The binder covers a surface made mostly of two helices and the neighboring strands of an Lrp/AsnC family transcriptional regulator from a Candidatus Woesearchaeota archaeon. The binder itself is a three-helix miniprotein of 92 residues. All structures and binding effects described here are computed predictions, not measurements.

Target: MLINKAEYFQSMVKMLVRSLEKMEKTAELKEEDAQILSHLRNNARTSLVDISKEMQIPQSTVYQRLEQYERKYIKKHTCLLDFERLGFKVKTMIVLKIRKEDRLNFLEFIAQHPHINNAHKTNDGFDFILECVFVDHDHCKIFLEELEEHFGIEQKCVYPLLQNLKQEAFLAGTSKITLPRSC

Starting binder: SEPEEQAAFLAQLLKVYKAYQDGNGKLDPKGVSKEDRKEQKKVFKLFAEYFYGDDEDFDEDKYDFDDDDSYRKYIIKLAYLIGEALDEEKNQ

This is the structural model for those sequences.
């Protein structure tokens, strides 16, 4: 069948959408699994004994479930750092609209820049949201100058993050969240 | 295009998109075969041409697919373009 490149491209994207939807349909998470994960979300060093006691399930079952979660749900194990105690006193959220011609090269900048802690693609008038961490405001200013020097910044919103009120709390508490497909 | 070729292409799209999402923007090149990188180069060409045309700055021939650092740079771009394509399809 002869189709132009645009039609072929759109066909492949539609097939990708269908495949992603099919994978979501076969995925299922039970409430017990969410409760075990919530203990790890609250403290990754929680012992199997403590989970077993609190949930009233055998340690061997907890171990078996954790092995499954390592393969299916847990992306990696890491820790949260107190950046201020480490000497990094400035945290900033930077929202950017970048000229189309510069966006792909900006991804390299995101991947390599040591002061970018988190980066997200977004929409609705902007392209990227960056969470950045610096020693002080002078270092933040240097970073912003570097952005303007290397990329076509069409819009920029800079928000100092003054106080951390909540961090990594989703699915880490005792409050129930209605799980997908469990309603 | 043949159904087997389309399935192989789709498999690479899924692999790249899922690995990027799972890796928090960090992909380990050492787990990717040379055959996968070759197919991913074809996927990159298709997506880059759709969004940017024949712009020389996005020509896949400028990347050394066997070099791990070069591969990291192009695969992040490909993952981003896959996301752009999915967003376009969602909004239609």
């Amino acid at each position: 069948m002869l189709i132009n490149k645009a039609e072929y491209f759109q066909s492949m994207v539609k097939m990708l959408v269908r495949s992603l939807e099919k994978m979501e349909k076969t995925a299922e998470l039970k409430e017990e699994d969410a409760q075990i994960l919530s203990h790890l979300r609250n403290n990754a060093r929680t012992s199997l004994v403590d989970i077993s006691k609190e949930m009233q399930i055998p340690q061997s079952t907890v171990y078996q479930r954790l092995e499954q979660y390592e393969r299916k749900y847990i992306k990696k194990h890491t820790c949260l750092l107190d950046f201020e105690r480490l000497g990094f006193k400035v945290k900033t959220m930077i929202v950017l609209k970048i000229r189309k011609e510069d966006r792909l090269n900006f991804l390299e900048f995101i991947a390599q820049h040591p002061h970018i802690n988190n980066a997200h693609k977004t929409n609705d008038g902007f392209d990227f949201i960056l969470e950045c961490v610096f020693v002080d405001h002078d270092h933040c200013k240097i970073f912003l100058e570097e952005l303007e020097e290397h990329f076509g910044i069409e819009q920029k919103c800079v928000y100092p993050l003054l106080q951390n009120l909540k961090q990594e709390a989703f699915l880490a508490g005792t409050s129930k969240i209605t799980l997908p497909r469990s309603c | 295009s043949e159904p087997e070729e389309q399935a192989a292409f789709l498999a690479q799209l899924l692999k790249v998109y899922k690995a990027y999402q799972d890796g928090n923007g960090k992909l380990d090149p050492k787990g990717v075969s040379k055959e996968d990188r070759k197919e991913q180069k074809k996927v990159f060409k298709l997506f880059a041409e759709y969004f940017y045309g024949d712009d020389e700055d996005f020509d896949e021939d400028k990347y050394d697919f066997d070099d791990d650092d070069s591969y990291r740079k192009y695969i992040i771009k490909l993952a981003y373009l896959i996301g752009e394509a999915l967003d376009e399809e969602k909004n239609q």

Each variant makes replacements in the baseline, the best binder so far.

Q: If the binder carried Glu89→Gln, would its predicted binding get stronger?

A: No, it is predicted to stay about the same, so the baseline stands. On the binder's third helix, glutamine still touches target Val13 and Val17, but trades contact with target Lys14 for a hydrogen bond to target Gln10. A negative charge seems unnecessary here.

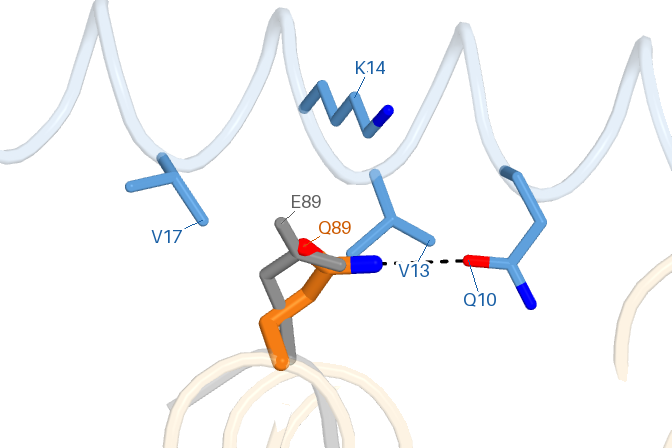
Glu89→Gln with target Gln10, Val13, Lys14 and Val17, showing the old side chain in gray, the new in orange and the target's residues in blue. In every panel, a dashed line is a polar contact in that particular model; a bond that most other predictions lack is treated as absent in the text.

Q: Would Tyr52→Leu + Ala85→Val tighten or loosen the modelled grip?

A: Loosen it, in the prediction. On the second helix, Leu52 retains contact with target Leu104 but loses tyrosine's packing against target Lys100 and its hydrogen bond to that residue's backbone. On the third, Val85 meets target Gln10 instead of Phe9 and Val13. Either replacement could be responsible, and neither is kept.

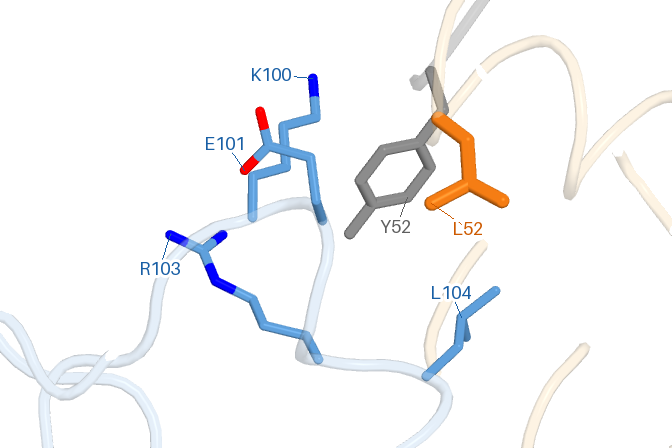
Tyr52→Leu with target Lys100, Glu101, Arg103 and Leu104.

Q: What does Leu13→Met + Asp69→Glu do to predicted affinity?

A: Raises it, and this variant becomes the baseline. Like leucine, the first helix's Met13 lies against target Met12 and Leu16, while position 69 on the third helix has no lasting contact in either form. Flexible methionine may fit this nonpolar patch better, but the contacts do not explain the gain or separate the replacements.

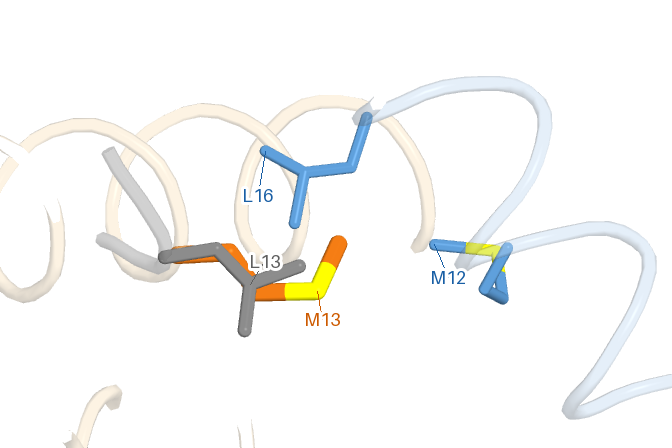
Leu13→Met with target Met12 and Leu16.

Q: Phe51→Asp: keep or toss, going by computed binding?

A: Toss; computed binding worsens. This second-helix position loses its backbone hydrogen bond to target Lys100, and the neighboring binder Tyr52 leaves target Lys100 and Leu104 for Phe9. The aromatic ring may help hold this stretch in place as a small, charged aspartate cannot.

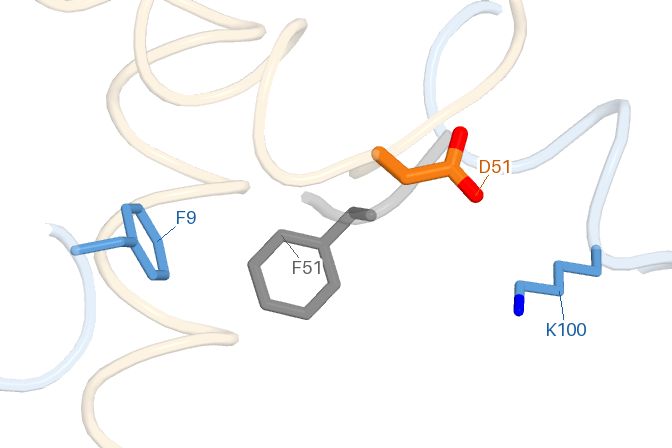
Phe51→Asp with target Phe9 and Lys100.

Q: Does the Met13→Trp + Tyr52→Asp variant enhance predicted binding?

A: No, predicted binding falls sharply, and the variant is dropped. It cannot be placed reliably on the target, so its contacts are unknown. Tryptophan might crowd target Met12 and Leu16, while aspartate lacks the ring that lies against target Lys100 and Leu104.

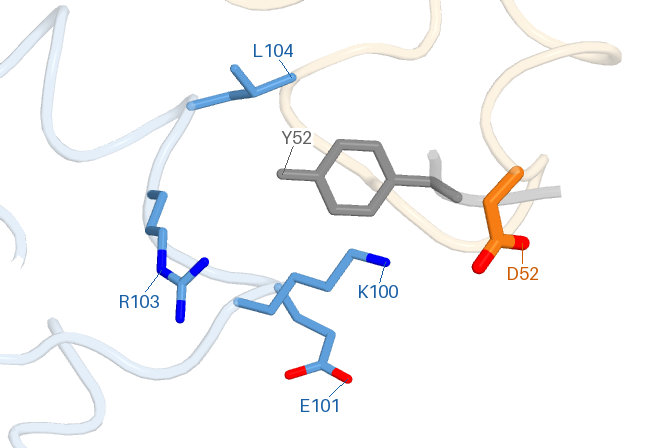
Tyr52→Asp laid onto the baseline pose, near target Lys100 and Leu104.

Q: With Leu14→Tyr + Ala85→Lys, would binding be expected to strengthen?

A: No, it is expected to weaken greatly, and no trustworthy complex emerges. In the baseline, which stays, first-helix Leu14 meets target Leu16, Ser19 and Leu20, and binder Ala85 meets target Phe9 and Val13. These largely nonpolar sites may not accommodate a bulky ring or a long, charged side chain.

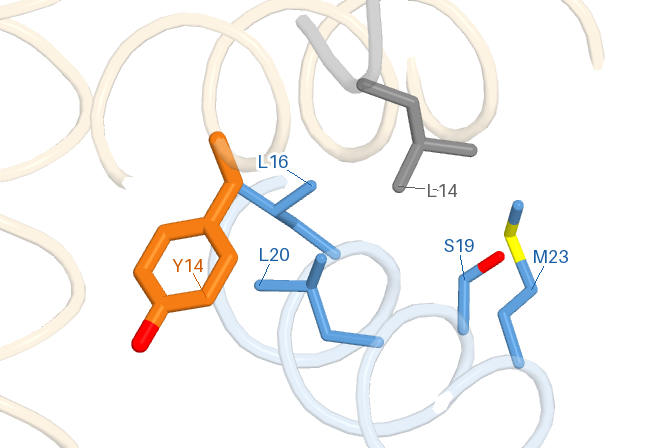
Leu14→Tyr laid onto the baseline pose, near target Leu16, Ser19, Leu20 and Met23.

Q: Would Tyr17→Gly + Phe58→Thr tighten or loosen the predicted grip?

A: Loosen it, so neither carries forward. First-helix position 17 loses contact with target Leu20, and loop position 58 with target Glu101 and Leu104. Removing either ring plausibly costs useful packing, and glycine may also destabilize the helix.

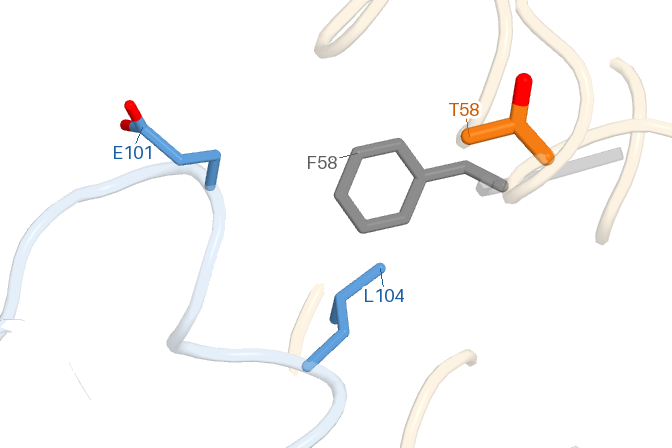
Phe58→Thr with target Glu101 and Leu104.

Q: What does Leu14→Ala + Tyr52→Phe do to computed affinity?

A: Reduces it greatly, leaving the binder's placement uncertain and the baseline unchanged. Alanine has less reach toward target Leu16 and Leu20, and phenylalanine lacks the hydroxyl that can bond to the backbone of target Lys100. Either loss might account for the result.

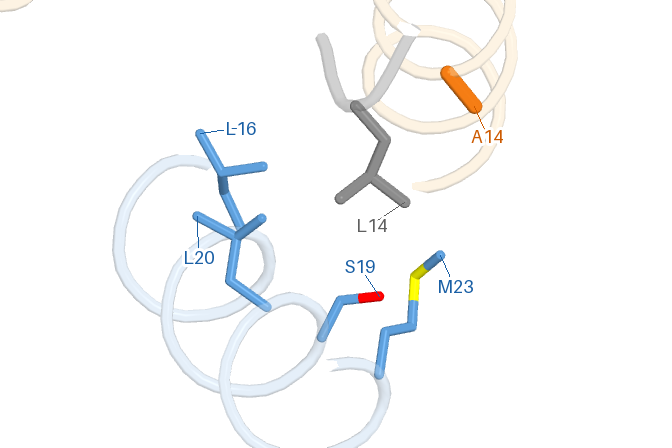
Leu14→Ala laid onto the baseline pose, near target Leu16, Ser19, Leu20 and Met23.

Q: Asp22→Glu + Lys77→Met: keep or toss, for predicted binding?

A: Either. Predicted binding is about the same, and the baseline stays. First-helix position 22 only grazes target Lys75 in both forms. Third-helix Met77 retains contact with target Leu104 but gives up lysine's hydrogen bond to target Asn105 and salt bridge to target Glu108, suggesting that these polar links contribute little overall.

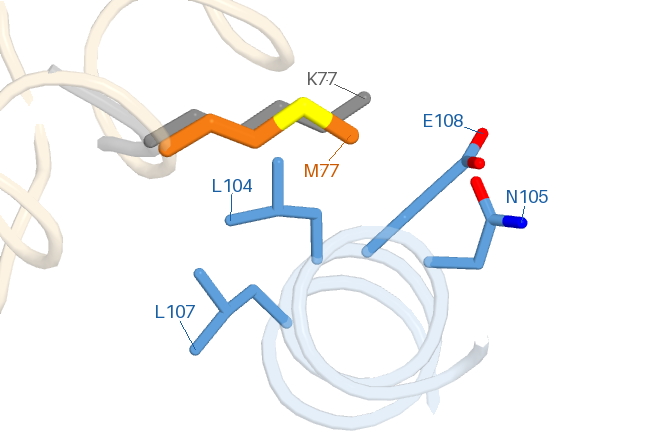
Lys77→Met with target Leu104, Asn105, Leu107 and Glu108.

Q: Does the Leu10→Val + Gly83→Asp variant enhance modelled binding?

A: Yes, modelled binding improves, and both replacements join the baseline. First-helix Val10 adds target Met12 to leucine's partners, Met15 and Leu16. Nearby, binder Glu2, Glu5 and Gln6 gain interactions with target Tyr8. On the third helix, where glycine hardly reaches target Lys121, Asp83 rests against it and forms a salt bridge. Better nonpolar fit, charge pairing or both could contribute.

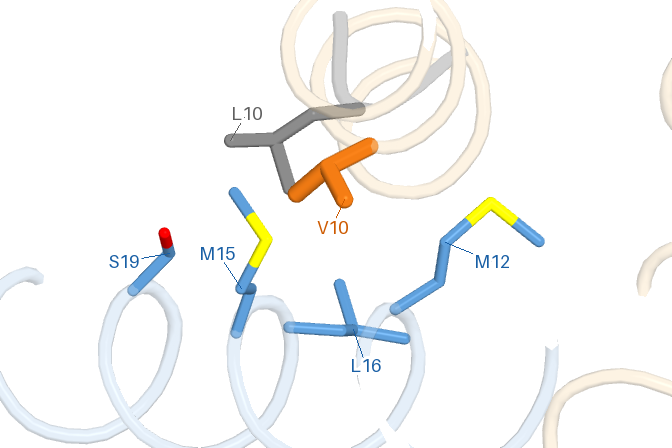
Leu10→Val with target Met12, Met15, Leu16 and Ser19.

Q: If the binder carried Phe47→Ser, would its predicted binding get stronger?

A: Yes, it is predicted to strengthen, making this the baseline. Second-helix Ser47 still touches target Phe9, which binder Met13 now reaches too. Binder Tyr50 gains contact with target Gln10, and binder Gln6 hydrogen-bonds to target Ser11, although binder Glu5 loses its bond to target Tyr8. The smaller side chain may let the target helix settle more snugly.

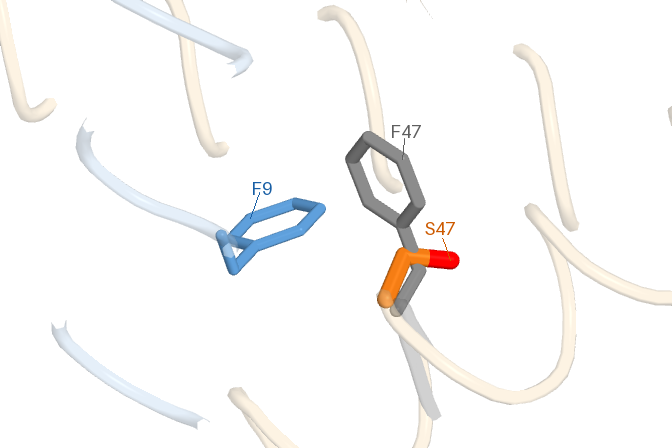
Phe47→Ser with target Phe9.

Q: Would Ser47→Ala + Leu81→Phe tighten or loosen the computed grip?

A: Loosen it greatly, so both are discarded. Ala47 still meets target Phe9, and third-helix Phe81 still meets target Leu104, but binder Phe51 and Tyr52 lose their hydrogen bonds to target Lys100. The larger ring at 81 may displace that stretch, though a role for serine's lost hydroxyl cannot be excluded.

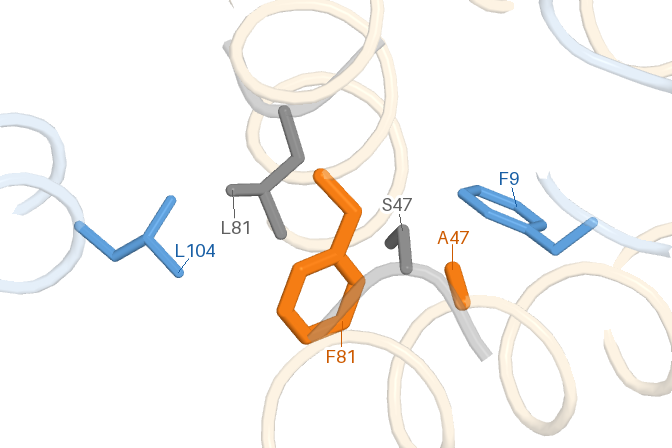
Ser47→Ala + Leu81→Phe with target Phe9 and Leu104.

Q: What does Gln21→Lys + Phe51→Glu do to expected affinity?

A: Reduces it, and the baseline holds. First-helix position 21 loses its backbone hydrogen bond to target Lys75. Glu51 keeps the backbone bond to target Lys100 and adds a salt bridge, but no longer touches target Phe9. As with aspartate, an acid seems a poor substitute for this ring, although Lys21 may share the blame.

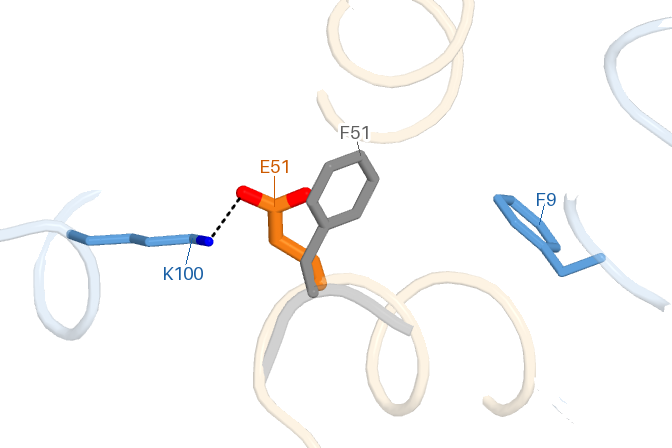
Phe51→Glu with target Phe9 and Lys100.

Q: Tyr52→Ala + Phe58→Leu: keep or toss, going by modelled binding?

A: Toss; modelled binding is far worse, with no dependable bound arrangement. Both baseline rings lie against target Leu104, and Tyr52 also bonds to the backbone of target Lys100. Shrinking both probably leaves this patch poorly covered.

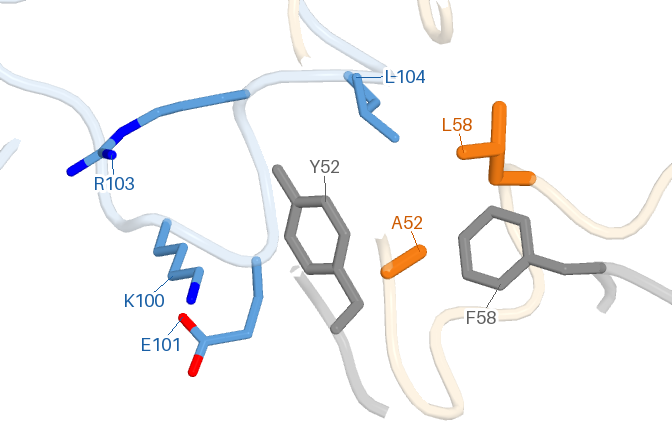
Tyr52→Ala + Phe58→Leu laid onto the baseline pose, near target Lys100 and Leu104.

Q: Does the Gly23→Glu variant enhance predicted binding?

A: No, predicted binding drops steeply, no reliable placement is found, and glycine stays. This loop residue has no persistent target contact, so lost contacts offer no explanation. Glycine may permit a turn that glutamate strains, or there may be no room for a side chain.

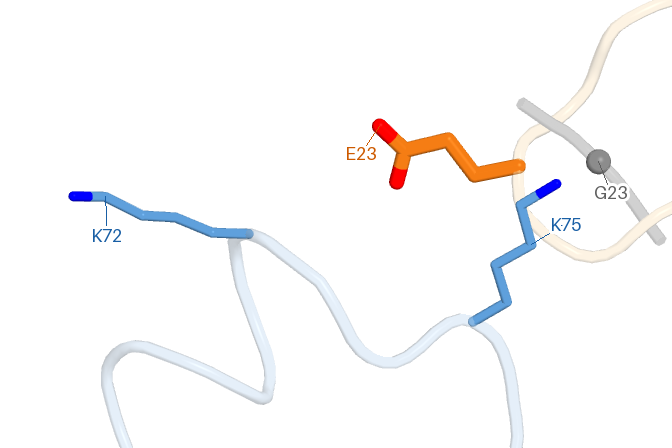
Gly23→Glu laid onto the baseline pose, near target Lys72 and Lys75.

Q: With Tyr17→Phe + Lys18→Tyr, would binding be expected to strengthen?

A: No, it is expected to weaken greatly, and neither is kept. In the baseline, these first-helix residues touch target Leu20 and Met23, respectively. The variant's position on the target is too uncertain to show whether the missing hydroxyl, the new ring or the lost charge matters.

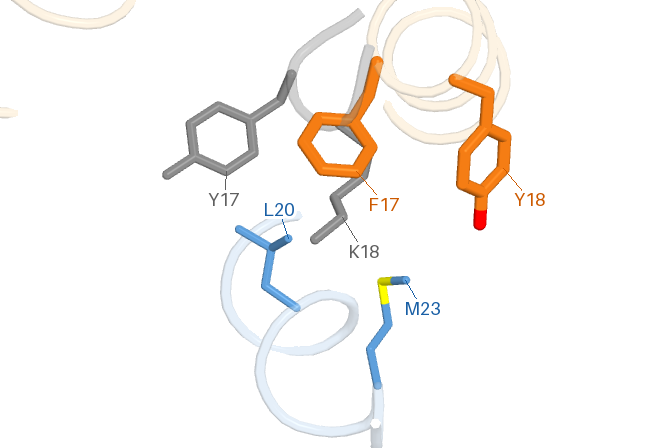
Tyr17→Phe + Lys18→Tyr laid onto the baseline pose, near target Leu20 and Met23.

The best design carries Leu10→Val + Leu13→Met + Phe47→Ser + Asp69→Glu + Gly83→Asp. It is predicted to bind far better than the starting binder, with a confidently modelled interface.

Final binder: SEPEEQAAFVAQMLKVYKAYQDGNGKLDPKGVSKEDRKEQKKVFKLSAEYFYGDDEDFDEDKYDFDDDESYRKYIIKLAYLIDEALDEEKNQ

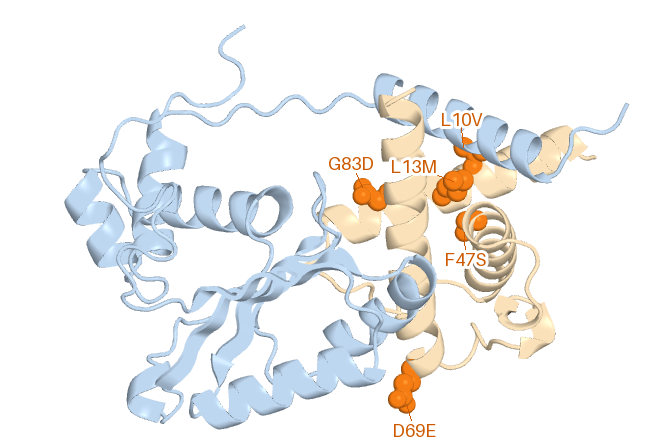
The final complex, with the target in pale blue, the binder in pale orange and the replaced side chains as orange spheres.

The predictions favor a binder that covers the target's nonpolar stripe from Phe9 to Met23 with well-fitted side chains: Val10, Met13, Leu14 and Tyr17, plus a small Ala85. Beside target Phe9, they prefer serine to phenylalanine at binder position 47. Around target Lys100 and Leu104, they favor the binder's aromatic Phe51, Tyr52 and Phe58 alongside Leu81, with the hydrogen bonds to target Lys100 intact. Binder Asp83 and Glu84 supply negative charge to target Lys121, whereas the charges at binder positions 77 and 89 appear dispensable.

The predictions argue most directly against aspartate at binder position 51 and glutamate in place of Gly23. Less certainly, because the evidence comes from paired replacements, they discourage replacing Leu14, Tyr17 or Tyr52, shrinking Phe58, and adding bulk at binder positions 13, 81 or 85.